# Reading a nanobody interface on a DUF5611 domain-containing protein

An aspartate on a helix of the target, a DUF5611 domain-containing protein from Euryarchaeota, sits where the CDR1 and CDR3 loops of a designed nanobody meet. In the starting design it takes part in a salt bridge, a hydrogen bond and nonpolar packing all at once. Every structure and outcome here comes from a computer prediction, and none has been measured in the laboratory.

Target sequence: MQEYKLKRGFKPETDRIHECLKEAFPSEIKEEDGKFVTSYGVLSKITVWIEGKKLAVDTESDTSMTDDELILDSNKRFRDFLYAATGYTAKERLKQAKKEVSK

Starting nanobody: EVQLVESGGGVVQPGGSLRLSCAASGFSVGKSIMYWYRQAAGIERELIARITSSGTKDYVDSVKGRFTISRDNSENTMYLQMNSLRAEDTGLYYCAKVSPRMVHDDVSFIWGQGTLVTVSS

The two are predicted to dock like this:
Amino acid sequence: MQEYKLKRGFKPETDRIHECLKEAFPSEIKEEDGKFVTSYGVLSKITVWIEGKKLAVDTESDTSMTDDELILDSNKRFRDFLYAATGYTAKERLKQAKKEVSK
Amino acid sequence: EVQLVESGGGVVQPGGSLRLSCAASGFSVGKSIMYWYRQAAGIERELIARITSSGTKDYVDSVKGRFTISRDNSENTMYLQMNSLRAEDTGLYYCAKVSPRMVHDDVSFIWGQGTLVTVSS
């Protein structure tokens, strides 16, 4: 499980997160226990929800996946989702994670 | 288990040549996207070459015309032929394959241990 900060103007609202997930992944989205659940490619399960003022995400991977193109596409779609939902790029999110550890 | 083992590094003069090998186990090189990266002291690993399962090859500008990626599917081995070596080519050379595991929302790789290339006069 990973929590992500939201950039100014990116509200911690479930309807917005649901739309971000729909735009990033072509798969059906189910609602389970106040969380949105889907899957795509190497990501056998993607669970997202709002935790306070942050985006919470949990993922499971099919570690037996051998289709490298699909693995790469899965990762790209996941990064696109995080960018749309948080407003931060992968580079910015990595910098935030390093700053948190160094405190 | 997927494993990658690089070999063929060494000390060479500017203008010289080396051939690096990446012996793979636990998967088929010929059905995979395979990468060469290098890391000079004090900087992040950089991609230098890629070969796809269809045999399409891509290189960064700094090595185009000097380096050639290839593979031998019967030996399950990838190669990097490095010609016209320069001092700035010095570094630790890694082969890599994409991992199905997600780490920190980045593309995750399975890496070898690396083989050292030193280009010095």
């Amino acid at each position: 499980m990973q929590e992500y900060k939201l950039k100014r103007g990116f509200k911690p609202e479930t309807d917005r997160i649901h739309e971000c997930l729909k735009e990033a992944f072509p798969s059906e989205i189910k609602e389970e226990d106040g969380k949105f659940v889907t899957s795509y490619g190497v990501l056998s399960k993607i669970t997202v929800w709002i935790e306070g003022k942050k985006l919470a995400v949990d993922t499971e991977s099919d570690t037996s996946m051998t289709d490298d193109e699909l693995i790469l596409d899965s990762n790209k779609r996941f990064r696109d989702f995080l960018y749309a939902a948080t407003g931060y790029t992968a580079k910015e999110r990595l910098k935030q994670a390093k700053k948190e550890v160094s405190k | 288990e997927v494993q990658l083992v690089e070999s063929g590094g060494g000390v060479v003069q500017p203008g010289g040549s080396l051939r690096l090998s990446c012996a793979a186990s636990g998967f088929s090189v010929g059905k995979s996207i395979m990468y060469w990266y290098r890391q000079a002291a004090g900087i992040e690993r950089e991609l230098i070459a890629r070969i796809t399962s269809s045999g399409t090859k891509d290189y960064v500008d700094s090595v185009k015309g000097r380096f050639t990626i290839s593979r031998d599917n019967s030996e399950n081995t990838m190669y990097l032929q490095m010609n016209s070596l320069r001092a700035e080519d010095t570094g630790l050379y890694y082969c890599a394959k994409v991992s199905p595991r997600m780490v920190h929302d980045d593309v995750s790789f399975i890496w070898g241990q690396g083989t050292l290339v030193t280009v010095s006069s």

That aspartate is the target's Asp68, met by the binder's Ile33, Lys97 and Val98. Further along CDR3, Met102 lies against target Leu43, Asn75 and Phe78, while Asp105 pairs with target Arg93. Each round makes one or more swaps in the best design so far, called the template, and is judged against it.

## Round 1: Y35F + D106Y

What happens when Tyr35 in CDR1 loses its hydroxyl and Asp106 in CDR3 becomes tyrosine? Predicted binding is essentially unchanged, and the template stays.

Tyr35 only grazes target Leu72, and Phe35 has no lasting contact. Tyr106 trades the aspartate's faint contacts with target Asn75 and Ala90 for packing against Leu94. Both original side chains are at the fringe of the interface, which may explain the tolerance.

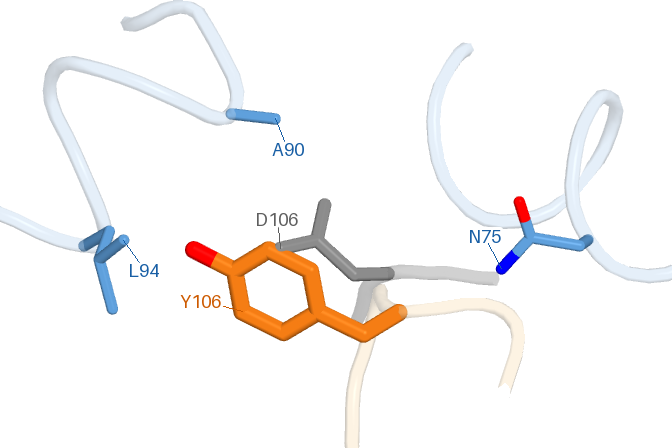
D106Y near target Asn75, Ala90 and Leu94, with the old side chain gray, the new one orange and target residues blue. Throughout, dashed lines are the polar contacts of just the one model drawn; the discussion ignores those that don't recur across predictions.

## Round 2: M102S

How does a small, polar serine fare in place of CDR3's Met102? It ranks about level with the template and is not kept.

Methionine's packing against target Leu43, Asn75 and Phe78 gives way to a backbone hydrogen bond with Ser61. The binder's His104 picks up target Gln2, Tyr4 and Phe78, while its Asp105 leaves Phe78 and Leu82. Gains and losses along the loop plausibly cancel.

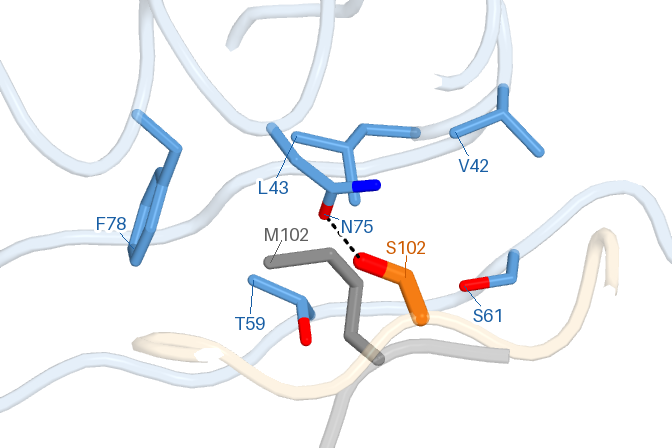
M102S among target Leu43, Ser61, Asn75 and Phe78.

## Round 3: S32F + P100L

What if Ser32 in CDR1 becomes phenylalanine and Pro100 in CDR3 becomes leucine? The pair comes out far behind in the prediction.

In the template, Ser32 skims target Asp68 and Pro100 rests on target Thr63. The variant cannot be placed reliably, so its contacts are unknown. A bulky ring might crowd the interface, or the loop might need proline's stiffness, but the swaps cannot be judged separately.

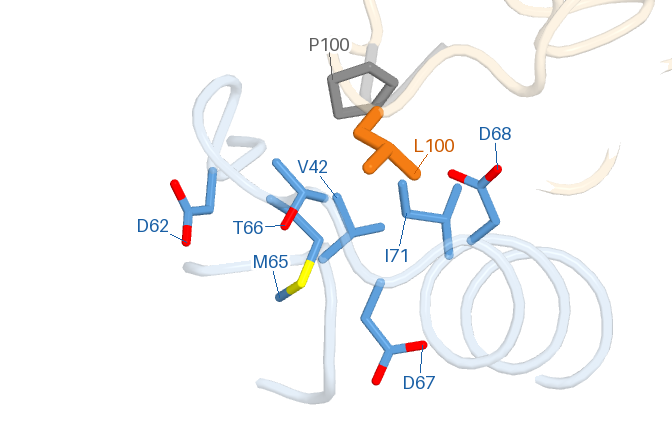
P100L laid onto the earlier design's pose, near target Val42, Met65, Asp68 and Ile71.

## Round 4: I33K + D105T

Suppose CDR1 gains a charge through lysine at 33, while CDR3 loses one through threonine at 105? Predicted affinity is much lower.

Ile33 packs against target Asp68 and Glu69, with a backbone hydrogen bond to the former. Asp105 lies against target Phe78 and Leu82 and forms a salt bridge with Arg93. No dependable complex emerges for the variant. Threonine cannot supply that salt bridge, and lysine may pack poorly despite its acidic neighbours, so either could be responsible.

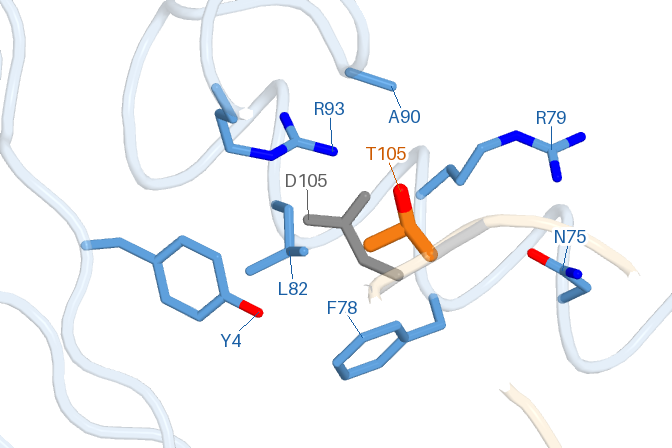
D105T beside target Phe78, Arg79, Leu82 and Arg93.

## Round 5: V98L

What does one more carbon do at CDR3 position 98? Predicted binding is improved, and V98L enters the template.

Leucine meets the same target residues as valine: Asp68, Ile71 and Leu72. Its longer reach may fit this largely nonpolar stretch of helix more snugly. The surroundings adjust too, as the binder's Phe27 and Lys97 engage target Thr66, while Ile33 loses target Glu69 and Val107 loses target Leu72.

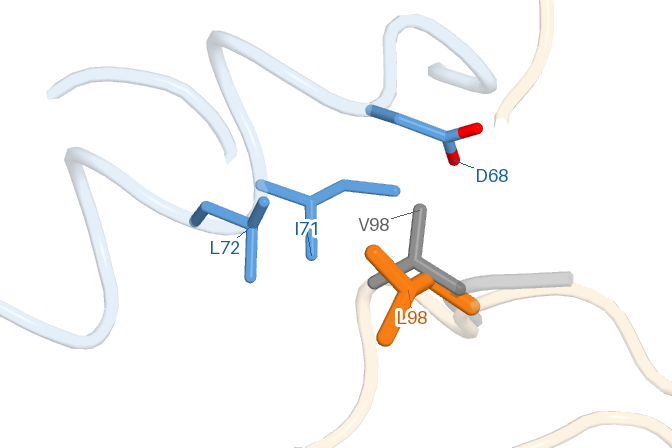
V98L against target Asp68, Ile71 and Leu72.

## Round 6: S99T

Does it matter if neighbouring Ser99 gains a methyl group? The prediction hardly moves, so serine stays.

Either side chain only brushes target Ile71. Elsewhere, the binder's Ile33 regains target Glu69 and Asp105 adds a backbone hydrogen bond to target Asn75, but the contacts with target Thr66 disappear. It looks like an even trade.

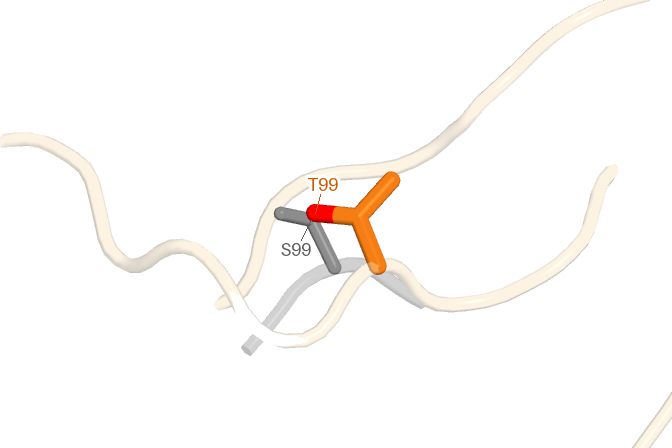
S99T, with no target residue close enough to draw.

## Round 7: K97Y

How does the design respond to tyrosine in place of Lys97, at the start of CDR3? It ranks far lower.

Lysine forms a salt bridge with target Asp68, packs against Thr66 and hydrogen-bonds to that threonine's backbone. With tyrosine, the binder has no convincing placement. A neutral, rigid ring probably cannot stand in for a flexible chain carrying a positive charge to the aspartate.

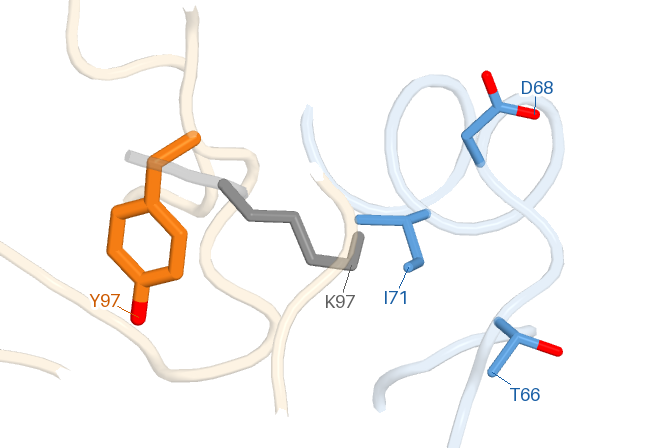
K97Y beside target Thr66, Asp68 and Ile71.

## Round 8: L98W

And if the binder's position 98 grows to tryptophan? Predicted binding is sharply reduced.

Leucine sits against target Asp68, Ile71 and Leu72, whereas the tryptophan variant yields no trustworthy arrangement. The likely reason is size, since a broad double ring needs much more room against the helix than valine or leucine does.

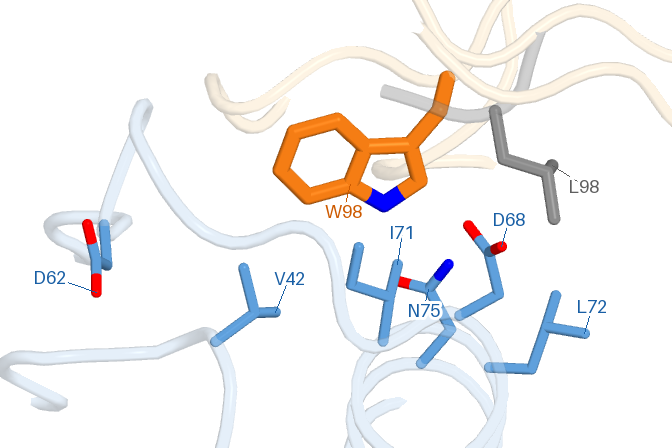
L98W with target Asp68, Ile71, Leu72 and Asn75.

## Round 9: H104V + D106H

What comes of putting valine at 104 and histidine at 106 in CDR3? This variant comes out behind in the prediction.

In the current template, His104 leans on target Leu94 and Asp106 forms a salt bridge with target Arg79. Their replacements make only glancing contacts, and the binder's Arg101 loses target Thr63. The missing charge pair is a plausible cause, though lost packing could matter as much.

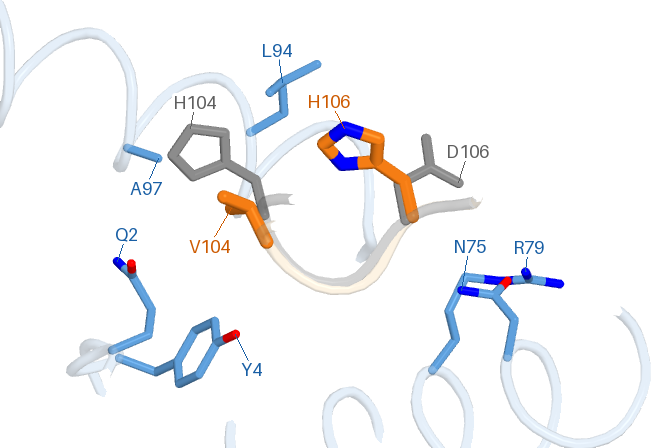
H104V + D106H near target Gln2, Tyr4, Arg79 and Leu94.

## Round 10: L98P

Where does proline at binder position 98 leave the design? Its predicted affinity is lower than the template's.

Proline keeps leucine's contacts with target Asp68 and Leu72 but misses Ile71. The binder also lets go of target Thr66, while gaining contacts with Ser61, Met65 and Glu69. Proline's short reach and constrained backbone may seat the loop less well.

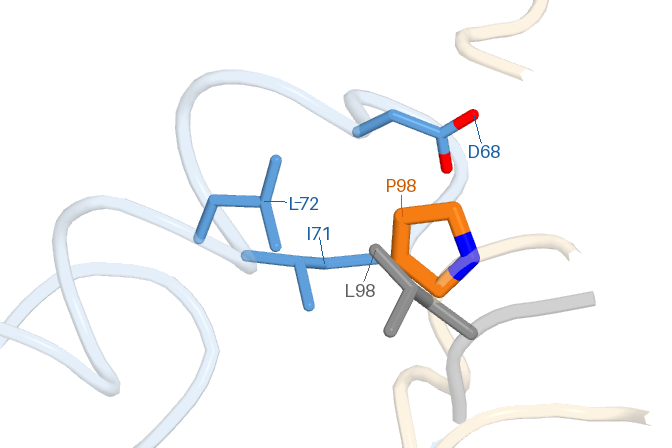
L98P against target Asp68, Ile71 and Leu72.

## Round 11: M102L + D106Q

What about leucine for Met102 together with glutamine for Asp106, both in CDR3? The pair comes out ahead in the prediction, and both swaps are carried forward.

Methionine touches target Leu43, Thr59, Asn75 and Phe78, while leucine settles against Val42, Leu43 and Asn75. Gln106 replaces the salt bridge to target Arg79 with a hydrogen bond, and the binder's Asp105 gains packing and a backbone hydrogen bond with that arginine. Leucine may suit the greasy target loop, and glutamine may let its neighbour share Arg79, but neither swap can claim the gain alone.

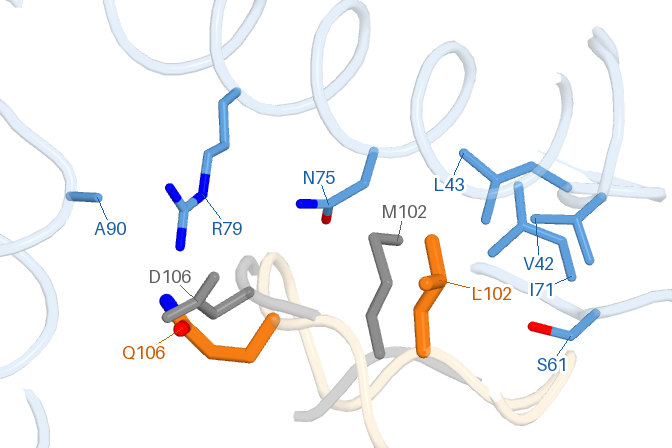
M102L + D106Q among target Val42, Leu43, Asn75 and Arg79.

## Round 12: K57T

Does exchanging Lys57 for threonine in CDR2 make a difference? Predicted binding stays about the same, and the swap is left out.

Neither residue holds a contact with the target, which fits the result. The binder's His104 gains a hydrogen bond to target Gln2, with no evident benefit.

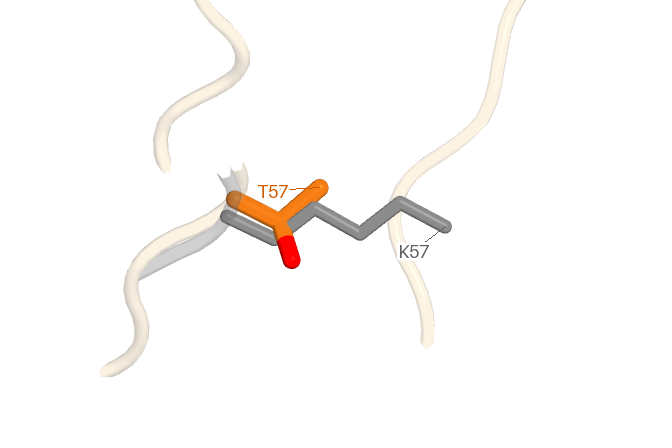
K57T, with no target residue within drawing range.

## Round 13: R101L + D105Q

What follows when CDR3's Arg101 and Asp105 become neutral leucine and glutamine? The design falls far behind in the prediction.

Arg101 rests on target Thr63. Asp105 now forms salt bridges with target Arg79 and Arg93 and packs against Phe78 and Leu82. The variant's position on the target is too uncertain to read. As in round 4, losing the negative charge is a reasonable suspect, but a second swap again clouds the inference.

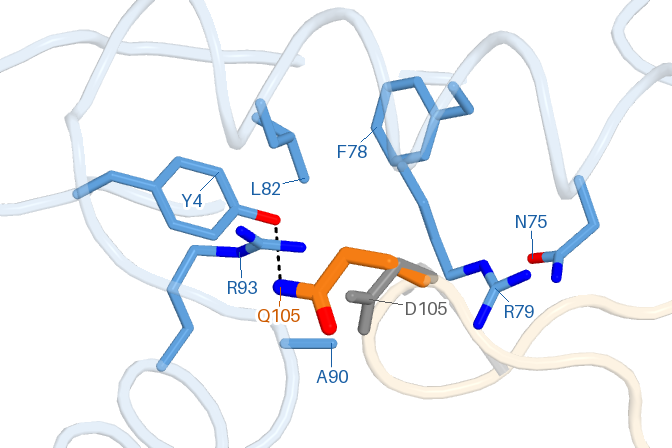
D105Q beside target Phe78, Arg79, Leu82 and Arg93.

## Round 14: L102V

How does shortening the binder's Leu102 to valine play out? Predicted binding is reduced.

Valine keeps target Leu43 and finds Phe78, but gives up Val42 and Asn75. The binder's Asp105 also loses its packing and backbone hydrogen bond with target Arg79. Since the still smaller serine is tolerated in round 2, size alone is an unlikely explanation; valine's branching close to the backbone may shift the loop.

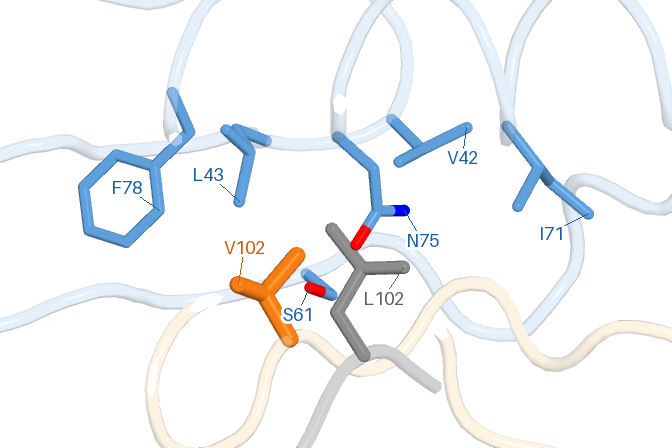
L102V among target Val42, Leu43, Asn75 and Phe78.

## Round 15: S99T

What does threonine at CDR3 position 99 do in a template carrying Leu102 and Gln106? Here it ranks higher and is kept.

Like serine, it only grazes target Ile71, and the new contact is between the binder's Pro100 and target Met65. That hardly explains the gain, although threonine might help shape the loop. Set beside round 6, the result shows that a swap's effect can depend on the sequence around it.

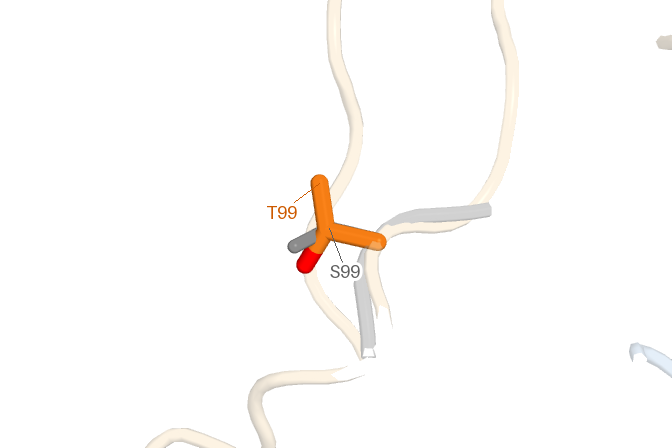
S99T, with no target residue near enough to appear.

## Round 16: V107T

What if CDR3's Val107 becomes threonine, similar in shape but polar? Predicted affinity is far lower.

Valine packs against target Asn75, whereas threonine hydrogen-bonds to Arg79. The binder's Leu102 comes away from target Val42 and Leu43, and Pro100 moves from target Met65 to Val42, Ser61 and Ile71. The new hydrogen bond seems to come at the price of rearranging the loop.

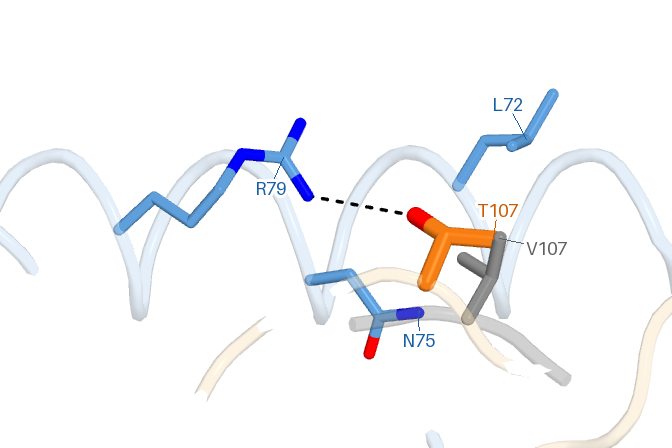
V107T near target Leu72, Asn75 and Arg79.

## Round 17: K97Y

How does tyrosine at binder position 97 fare on the updated template? Once again, predicted binding is greatly reduced.

Lys97 no longer contacts target Thr66 here, but retains its salt bridge with Asp68. The tyrosine variant still finds no reliable placement, which strengthens the case for the charge pair, though the ring's bulk could also contribute.

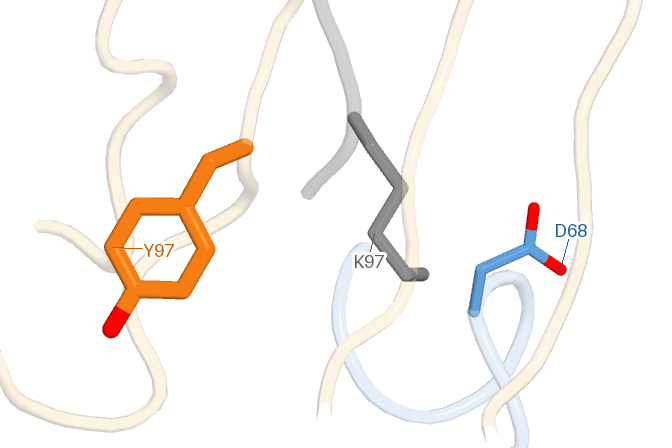
K97Y beside target Asp68.

## Round 18: V107L

What does a longer nonpolar side chain, leucine, do at binder position 107? It ranks lower, so valine stays.

Leucine keeps valine's contact with target Asn75 and adds Leu72, while the binder's Leu102 gains target Ser74. These contacts do not explain the decline, a reminder that touching more of the target need not mean fitting it better.

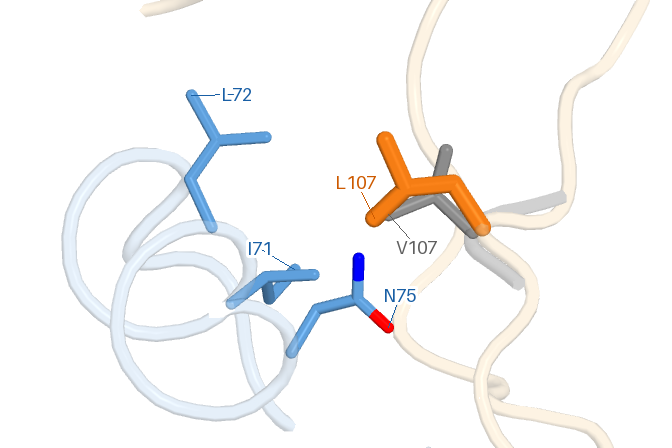
V107L near target Ile71, Leu72 and Asn75.

## Round 19: L102E + H104V

What happens with glutamate at 102 and valine at 104 in CDR3? The variant ranks much lower, and the template stands.

Leu102 lies against target Val42, Leu43 and Asn75, and His104 against target Gln2. After the swaps, no credible complex is predicted. Burying a charge against nonpolar residues is probably costly, but H104V, also present in round 9's setback, may share the blame.

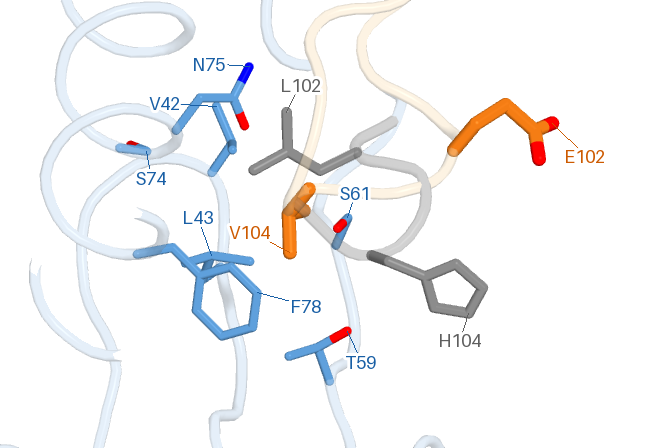
L102E + H104V with target Val42, Leu43, Asn75 and Phe78.

## The design with V98L + S99T + M102L + D106Q

The template from round 15 is the best overall. It comes out far ahead of the starting nanobody in the prediction, and its interface is modelled with confidence.

Final nanobody: EVQLVESGGGVVQPGGSLRLSCAASGFSVGKSIMYWYRQAAGIERELIARITSSGTKDYVDSVKGRFTISRDNSENTMYLQMNSLRAEDTGLYYCAKLTPRLVHDQVSFIWGQGTLVTVSS

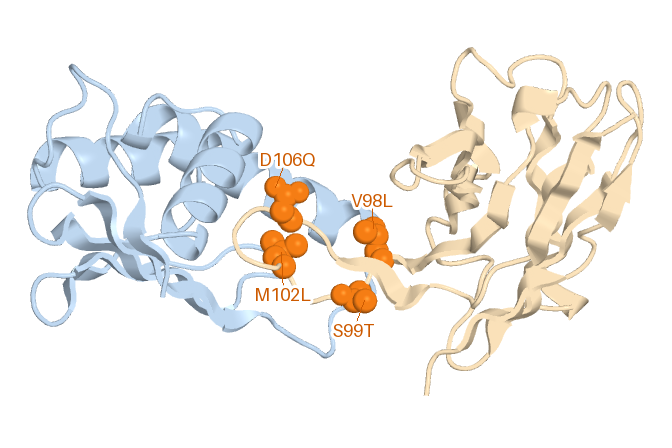
The whole final complex, with the target pale blue, the binder pale orange and side chains that differ from the start as orange spheres.

## What this target wants from a binder

The predictions favor a CDR3 that pairs charges at separate ends of the site: Lys97 with target Asp68, and Asp105 with target Arg93, close to Arg79. Ile33 supports it from CDR1 at target Asp68 and Glu69. The evidence for Ile33 and Asp105 comes only from paired swaps.

Between those charges, they favor nonpolar side chains of closely matched size: Leu98 against target Asp68 and Leu72, Pro100 against target Thr63 and Met65, Leu102 against target Val42 and Leu43, and Val107 against target Asn75. The binder's Gln106 is favored together with Leu102, and Thr99 once both are present.

On the binder, the predictions argue against tyrosine at 97, tryptophan or proline at 98, valine at 102, and threonine or leucine at 107. With less certainty, they also warn against putting a negative charge at 102 or removing the one at 105.